# Editing a nanobody against a bacterial NIPSNAP domain-containing protein

Target, a bacterial NIPSNAP domain-containing protein: MDRGLWITWYDLPAAGRDAYLSWLHGAYVPKVLARPGVLWAAHYASEEKETVVLSGEKGRLKHVESGVVPAGDRFILLFGGEEAHVFANPTPAAFHAELPEKDRNMLAMRIGERANIMTEYSRVLGPAAGKPAPDMALSPGIQLGSFNAGSHEDEDELAAWYAQWRMPCMEKLPGCVRVRNLASVSGWAKHGILYEFTSVAARNEHFVHHESSNPEMEAWTDRVVRKLVHAPGSPSLAHRIWPPIKT

Starting nanobody, numbered sequentially along the chain: QVQLVESGGGSVQAGGSLRLSCVASGDTFSINSMGWFRQAPGKEREGVAALRPVYDLTYYADSVKGRFTVSLDNAKNTVYLQMNSLKPEDTALYYCAAGDRAFINFGRRGYVDYWGQGTQVTVSA

A model of the two together, with the target as the first chain:
Amino acid sequence: MDRGLWITWYDLPAAGRDAYLSWLHGAYVPKVLARPGVLWAAHYASEEKETVVLSGEKGRLKHVESGVVPAGDRFILLFGGEEAHVFANPTPAAFHAELPEKDRNMLAMRIGERANIMTEYSRVLGPAAGKPAPDMALSPGIQLGSFNAGSHEDEDELAAWYAQWRMPCMEKLPGCVRVRNLASVSGWAKHGILYEFTSVAARNEHFVHHESSNPEMEAWTDRVVRKLVHAPGSPSLAHRIWPPIKT
Amino acid sequence: QVQLVESGGGSVQAGGSLRLSCVASGDTFSINSMGWFRQAPGKEREGVAALRPVYDLTYYADSVKGRFTVSLDNAKNTVYLQMNSLKPEDTALYYCAAGDRAFINFGRRGYVDYWGQGTQVTVSA
Repeated sequence: MDRGLWITWYDLPAAGRDAYLSWLHGAYVPKVLARPGVLWAAHYASEEKETVVLSGEKGRLKHVESGVVPAGDRFILLFGGEEAHVFANPTPAAFHAELPEKDRNMLAMRIGERANIMTEYSRVLGPAAGKPAPDMALSPGIQLGSFNAGSHEDEDELAAWYAQWRMPCMEKLPGCVRVRNLASVSGWAKHGILYEFTSVAARNEHFVHHESSNPEMEAWTDRVVRKLVHAPGSPSLAHRIWPPIKT
Repeated sequence: QVQLVESGGGSVQAGGSLRLSCVASGDTFSINSMGWFRQAPGKEREGVAALRPVYDLTYYADSVKGRFTVSLDNAKNTVYLQMNSLKPEDTALYYCAAGDRAFINFGRRGYVDYWGQGTQVTVSA
């Protein structure tokens, strides 16, 4: 059971990127995987914004004002654990403080780093789920949302929309592996949604227009989505760079 | 249900080499960590080597590092332990281990879901 997630968004400079990636995958990730209750790791590169095909009406997505939260979004590092408290014993900051100076210098290369410790509160399996092992890395393609909603009433509508429409839709969506509803234990934002696809291409082919034949539900999605305030770069569309995708 | 069957144990003189094999069968689908433990007479079972194939990670006890190599043949569902430069203190019953969770710090024997019956390794002076 992998209900706890530690998610980090960040950018990297072009200089030293290969050395950082070699260190991250060869030294840092193994140290985290050795911690009690840590089950898996996956590292993603976000798609270039120019190539991202968004569903729905252009301009309906709102983002937090510049400077309110760190804005890195080009890389996403995820760890899965048995439960969210795995990543609070120790916390990310306490864990990093005890690392050797070399490791801390590599971590300092991260630009606009934002971390969120989250718990899964619901999941659905899509048609592409197969029989994955619980400790296997996340799927080759992901869409990851990080956002707040407005009032209690807006959150009730969001929850109803997930339970009654979006999550059931994903159970039938070609190329969808799994979707997980997330709530924050620590960090900005309160809500998360992790979609897993067989590839970014499968997401683009099947997800973007999946509501177009149901105008009433498409209108409901529009009302819900317009009430959200996203973190910078959210929703992220990303492909896995480590562990390497196998064909 | 997973079955683990070890082979390759035996007697060898100090400085020699042995290769242990462990064939996994049954519902191996959920195995994400594999490795070797050993137990000398009068001692507690201790970790020797482990791997996590998805991440290409291997781990060794300090006492065997540089001398032993763990590897996996996915096509045969077989994990190997190559033991070189053997010492009399390596004499033990060697167990294949497998599990869903990582047992890379070797104090986590509760993370081992499946054990083999063991194969004896004896190293004479």

The structures and binding effects below may be plausible, but all were computed and none was measured.

## Round 1: Val54→Gly

Val54, in the nanobody's CDR2, had no contacts that could be assigned, because the starting design could not be placed reliably on the target. Swapping it for glycine gave a predicted loss. The variant had no dependable pose either, so contacts could not explain the result. The starting design remained the running best.

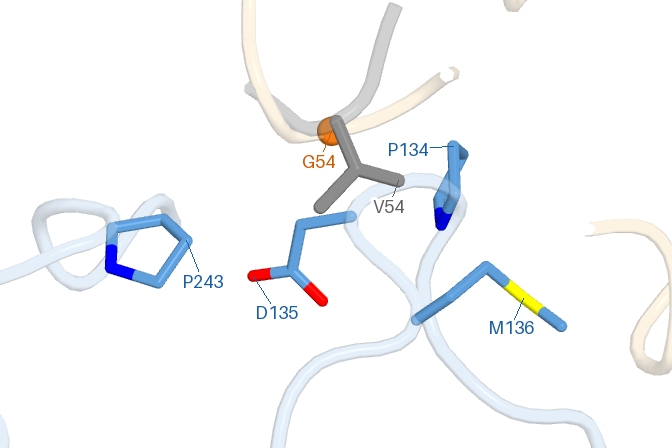
Val54→Gly near target Pro134, Asp135, Met136 and Pro243, with the old side chain in gray, the new one in orange and target residues in blue. The close-ups each come from a single predicted structure, whose polar contacts are dashed; only those that persist from model to model count as bonds in the text.

## Round 2: Tyr55→Leu

The neighboring Tyr55, also without known partners, became leucine. The predicted effect was negative, and the swap was dropped. An aromatic ring and its hydroxyl had been removed, but the binding mode was too uncertain to show what either had done.

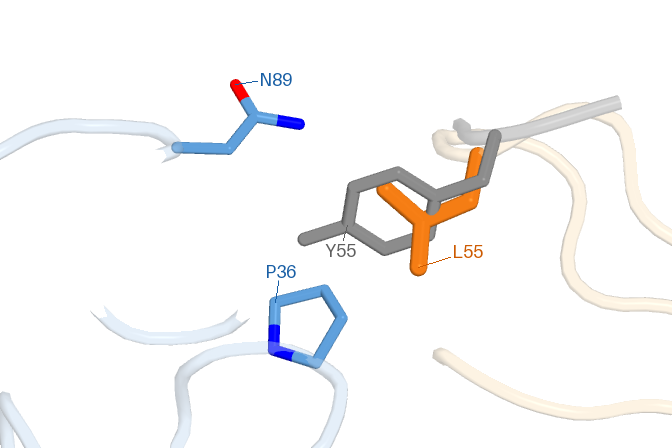
Tyr55→Leu near target Pro36 and Asn89, with the old binder overlaid on the new pose.

## Round 3: Leu57→Ile and Ile104→Val

Leu57 in CDR2 and Ile104 in CDR3, neither with established contacts, were changed together. The pair brought a predicted gain and became the running best.

A credible pose now emerged. Ile57 lay against the target's Pro30 and Trp242, while Val104 met Ala34 on the same helix as Pro30. Compact, branched side chains may have suited this nonpolar surface, though neither swap could be credited alone.

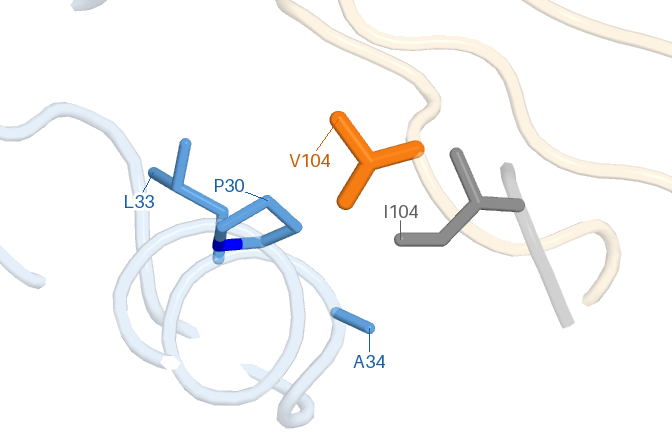
Ile104→Val beside target Pro30, Leu33 and Ala34.

## Round 4: Tyr55→Val and Ile57→Phe

Before these CDR2 swaps, Tyr55 rested on the target's Leu33, Trp242 and Pro243 and hydrogen-bonded to the backbone of Ala41. Ile57 covered target Pro30 and Trp242.

Predicted affinity was much lower, and both swaps were discarded. The pose was no longer reliable. Valine may have left a gap, phenylalanine may have crowded its neighbors, or both.

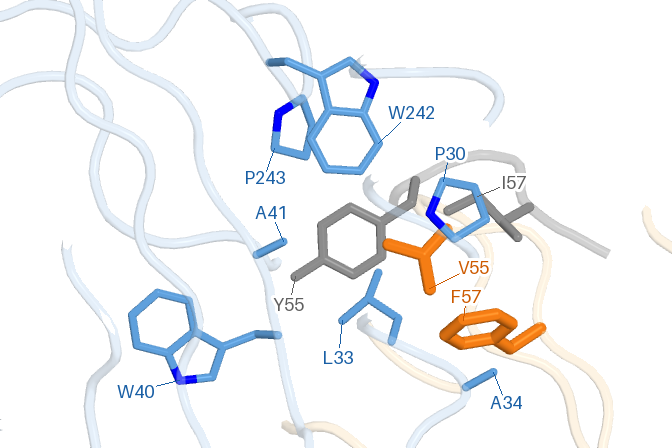
Tyr55→Val and Ile57→Phe among target residues including Pro30, Leu33, Ala41, Trp242 and Pro243.

## Round 5: Val54→Phe

Val54 only grazed the target's Ala137 and Pro243. With phenylalanine there, predicted affinity was essentially unchanged, and the running best stayed as it was. The ring made fuller contact with both residues and reached target Met136, but the extra packing brought no evident benefit.

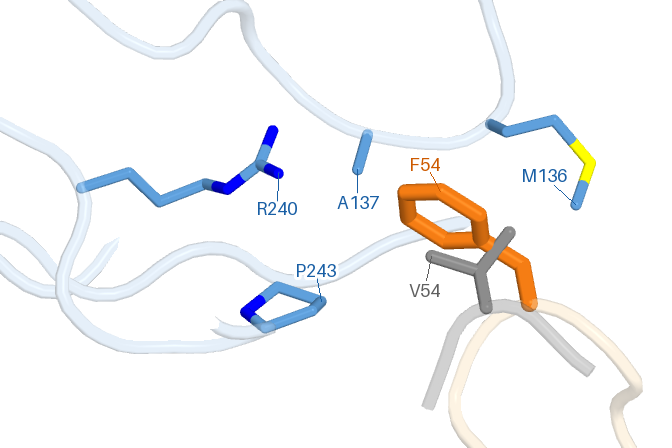
Val54→Phe beside target Met136, Ala137, Arg240 and Pro243.

## Round 6: Phe29→Asp, Val54→Phe and Ala102→Ile

This round changed all three CDRs. Phe29 had leaned on the target's Lys131, Val54 had brushed Ala137 and Pro243, and Ala102 had made glancing contact with Leu39 and Asp135. The predicted effect was positive, and all three swaps were carried forward.

The pose shifted. Phe54 settled against target Pro134, Asp135, Ala137 and Pro243, whereas Asp29 and Ile102 had no lasting partners. The binder's Tyr55 gained contact with target Asp135, and Phe103 with target Leu33, although binder Asp100 came close to the like-charged Asp135. Since Phe54 alone had been neutral, the gain probably needed at least one other swap, perhaps to reseat the loops.

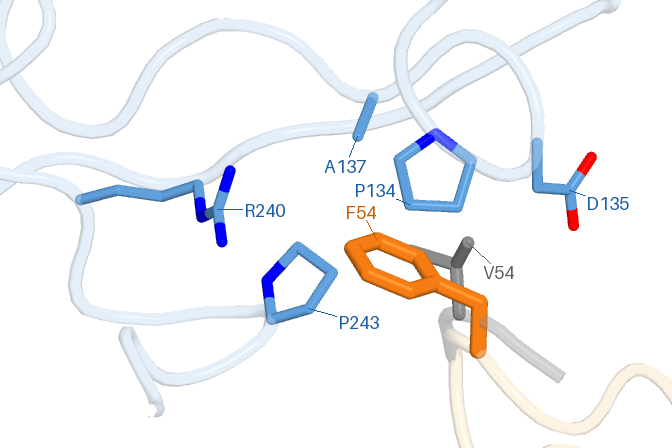
Val54→Phe beside target Pro134, Asp135, Ala137, Arg240 and Pro243.

## Round 7: Tyr55→Thr

Tyr55 now nestled against the target's Trp40, Asp135, Trp242 and Pro243, with a hydrogen bond to the Asp135 backbone. Replacing it with threonine caused a large predicted loss and was rejected. No convincing pose remained. Threonine has a hydroxyl too, but it probably lacked the reach and the broad ring face needed here.

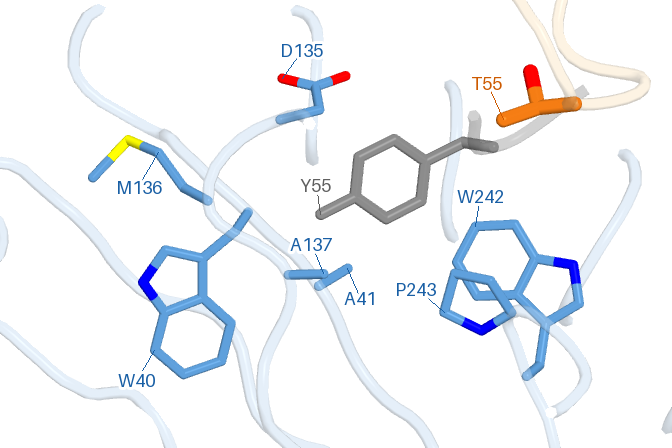
Tyr55→Thr overlaid on the earlier pose, near target Trp40, Asp135, Trp242 and Pro243.

## Round 8: Arg52→Gln, Arg101→Lys and Arg108→Phe

Three binder arginines were replaced. Arg52 in CDR2 had formed a salt bridge with target Asp135 and a hydrogen bond to the Leu39 backbone. In CDR3, Arg101 had lain on target Leu39 and paired with Glu82, while Arg108 had touched Pro36 and bonded to the Ala34 backbone.

The predicted effect was strongly negative, so none was kept. The variant could not be positioned with confidence. Arginine combines length, charge and several hydrogen-bond donors, and each replacement gave up some of these. Which swap mattered most was unresolved.

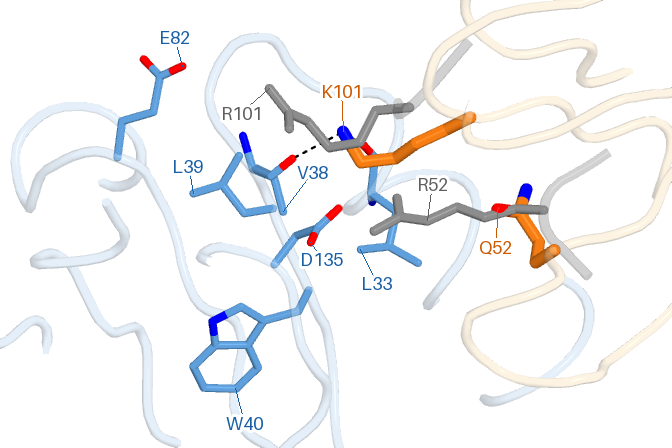
Arg101→Lys and Arg52→Gln near target residues including Leu39, Glu82 and Asp135.

## Round 9: Tyr55→Ala

Alanine trimmed Tyr55 to a methyl group, removing the ring that met target Trp40, Asp135, Trp242 and Pro243. Predicted affinity was far lower, and tyrosine stayed. The binding mode again became uncertain, suggesting that this side chain anchored the interface.

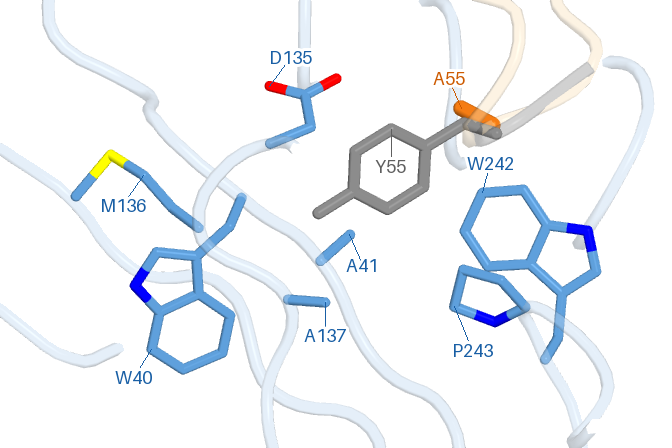
Tyr55→Ala overlaid on the earlier pose, near target Trp40, Asp135, Trp242 and Pro243.

## Round 10: Tyr55→Val

Valine was tried on its own in place of Tyr55, which lay by the target's two tryptophans and bonded to the Asp135 backbone. A large predicted loss followed, leaving the running best untouched. With no trustworthy pose, a small nonpolar group seemed no better a substitute than a small polar one. This swap might also have been enough to account for round 4.

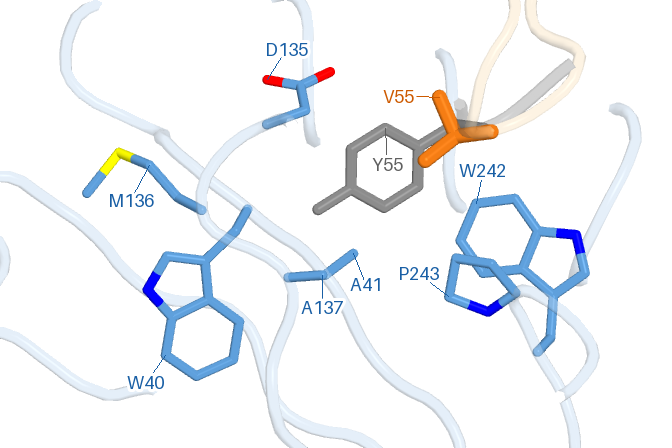
Tyr55→Val overlaid on the earlier pose, near target Trp40, Asp135, Trp242 and Pro243.

## Round 11: Pro53→Ile

Pro53, in CDR2, had no persistent contact with the target. Changing it to isoleucine produced a large predicted gain, and the variant became the running best.

Ile53 had no steady partner either, and binder Phe54 lost its contact with target Asp135, so contacts did not explain the gain. Proline restricts the backbone and lacks an amide hydrogen. Removing it may have let the loop present Arg52 and Tyr55 more comfortably.

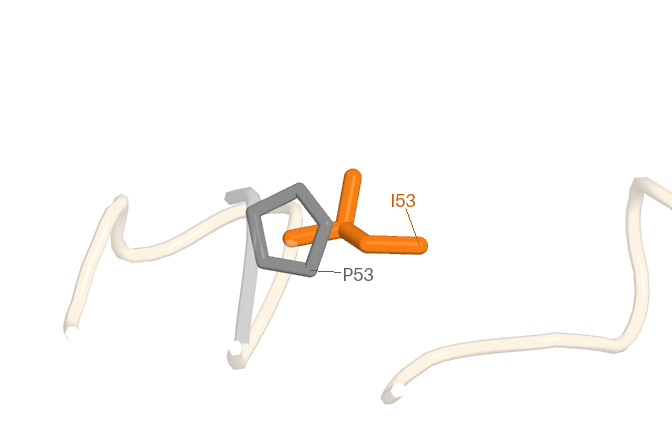
Pro53→Ile, with no target residue close enough to be drawn.

## Round 12: Tyr55→Arg, Ile57→Arg and Phe103→Tyr

Tyr55 had occupied the target's Trp40, Asp135, Trp242 and Pro243 patch, Ile57 had covered Pro30 and Trp242, and Phe103 had rested on Leu33 and Ala34. Together, their replacements made predicted affinity much lower and were set aside.

The nanobody adopted a different pose. Arg55 bonded to the backbone of target Glu47, Arg57 skimmed residues including His63 and Asp73, and Tyr103 contacted Ala71 and bonded to its backbone. Two new charges probably suited the original, largely nonpolar patch poorly, although no swap was isolated.

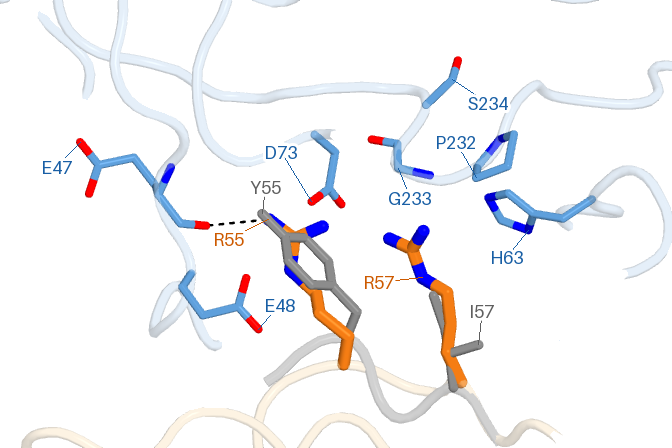
Tyr55→Arg and Ile57→Arg near target Glu47, His63, Asp73 and Pro232, with the old binder overlaid on the new pose.

## Round 13: Phe103→Tyr and Arg108→Ile

In CDR3, Phe103 touched target Leu33 and Ala34, while Arg108 lay along Pro36 and bonded to the Ala34 backbone. The two swaps gave a predicted loss and were not retained.

Tyr103 kept only Ala34, and Ile108 had no stable partner. Binder Tyr59 picked up target Ala34, and Phe106 traded target Lys31 for Pro36. The cost may have come from the missing hydrogen bond, which an isoleucine side chain cannot make, or from weaker packing at position 103.

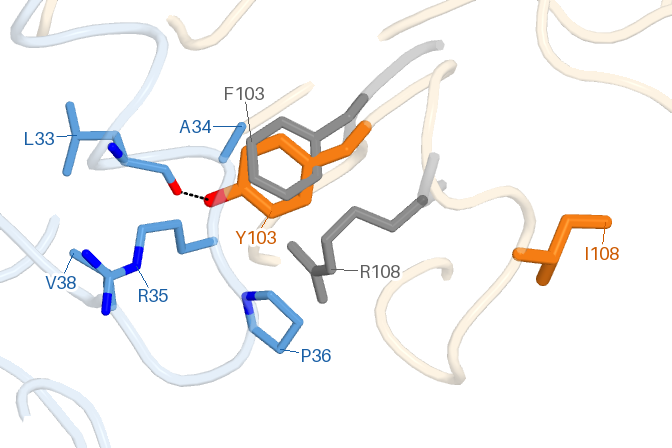
Phe103→Tyr and Arg108→Ile beside target Leu33, Ala34, Arg35 and Pro36.

## Round 14: Tyr55→Leu

Leucine was tested again at position 55, where tyrosine now had defined contacts with target Trp40, Asp135, Trp242 and Pro243. The predicted effect was sharply negative, and the swap was dropped. The pose became unreliable despite leucine's greater bulk than valine, suggesting that the site needed a flat ring, a far-reaching polar tip, or both.

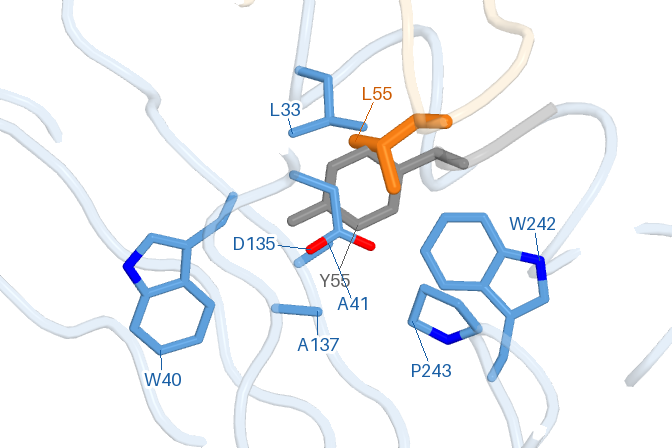
Tyr55→Leu among target residues including Trp40, Asp135, Trp242 and Pro243.

## Round 15: Asn32→Asp, Tyr55→Trp and Phe103→Ser

Asn32 in CDR1 had touched target Asp135, Tyr55 had held its usual patch, and Phe103 had covered target Leu33 and Ala34. This combination led to a large predicted loss and was discarded.

No dependable pose survived. Asp32 might have repelled target Asp135, tryptophan might have been too bulky, and serine offered little nonpolar surface. Any of these could have contributed.

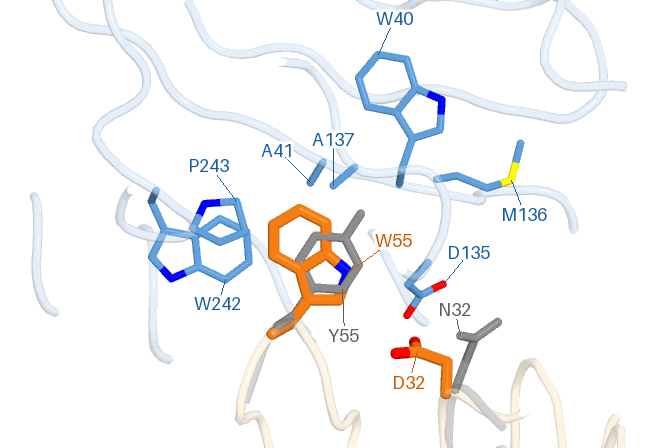
Tyr55→Trp and Asn32→Asp overlaid on the earlier pose, near target Trp40, Asp135, Trp242 and Pro243.

## Round 16: Tyr59→Asn

Tyr59, in CDR2, lay against the target's Pro30 and hydrogen-bonded to its backbone. Predicted affinity was lower with asparagine, so tyrosine was retained. Asn59 made no lasting contact, and binder Arg108 lost its packing against target Pro36. Asparagine can form hydrogen bonds, but it was probably too short to reach the helix.

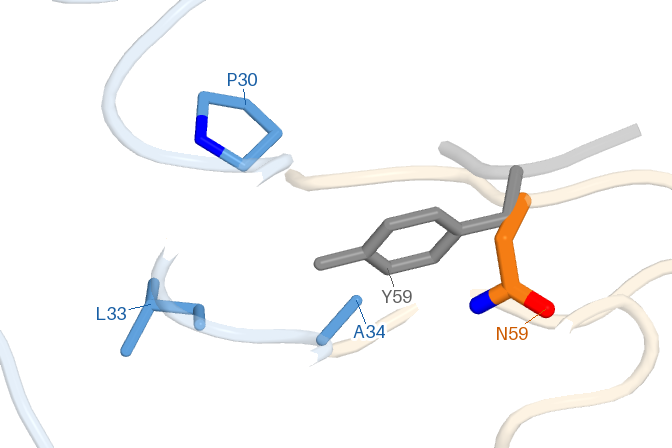
Tyr59→Asn beside target Pro30, Leu33 and Ala34.

## Round 17: Phe106→Gly and Arg108→Pro

Phe106 in CDR3 rested on target Lys31 and Ala34, and nearby Arg108 engaged Ala34 and Pro36. The predicted effect of replacing both was strongly negative, and the running best stood.

Neither new residue held on to the target. Binder Asn32 lost its contact with target Asp135 and Arg52 lost its salt bridge there. New contacts from Phe54 to target Asp135 and from Tyr55 to target Leu33 and Ala41 did not compensate, nor did Asp100 moving away from Asp135. Besides removing the two side chains, glycine and proline may have reshaped CDR3.

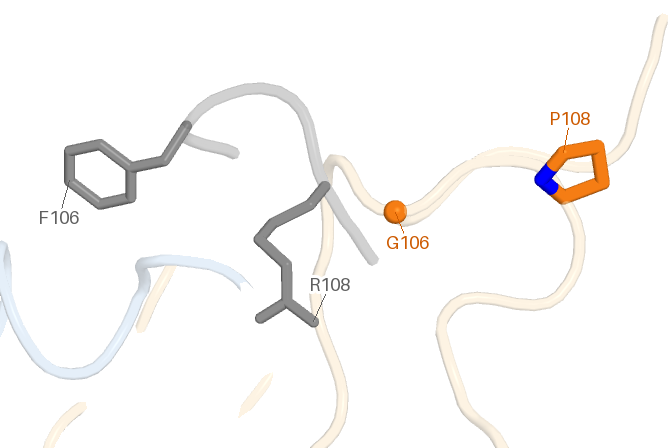
Arg108→Pro and Phe106→Gly with the old binder overlaid on the new pose and no target residue close enough to be drawn.

## The final design

The best design overall came from round 11: QVQLVESGGGSVQAGGSLRLSCVASGDTDSINSMGWFRQAPGKEREGVAALRIFYDITYYADSVKGRFTVSLDNAKNTVYLQMNSLKPEDTALYYCAAGDRIFVNFGRRGYVDYWGQGTQVTVSA

It carried Phe29→Asp, Pro53→Ile, Val54→Phe, Leu57→Ile, Ala102→Ile and Ile104→Val. Its predicted affinity was far higher than the start's, and its interface was modelled with confidence.

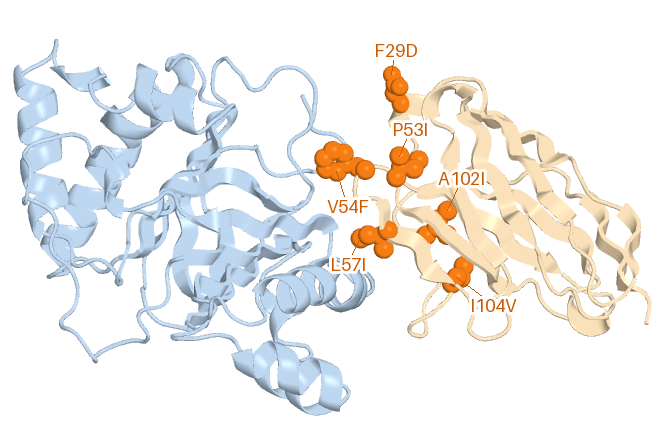
The whole final complex, with the target in pale blue, the binder in pale orange and side chains that differ from the start as orange spheres.

## What this target wants

The predictions favored tyrosine at binder position 55 above all, lying against target Trp40, Trp242 and Pro243 and bonding to the Asp135 backbone. Alanine, threonine, valine and leucine each gave a large predicted loss there. Beside it, they favored a residue like isoleucine over proline at 53, while the ring of Phe54 brought no gain by itself.

Along the target helix from Pro30 to Ala34, the models favored nonpolar cover from binder Ile57, Phe103 and Phe106, plus long side chains able to bond to its backbone, Tyr59 and Arg108. At target Asp135 and Leu39, binder Arg52 supplied a salt bridge and a backbone hydrogen bond, with Asn32 and Arg101 packing alongside. Of these positions, only 59 was tested alone, so the other preferences were less certain.

The predictions argued against shrinking the aromatic contacts, removing the interface arginines together, or adding charge to the nonpolar patch. More negative charge near target Asp135, where binder Asp100 already sat, also looked unpromising.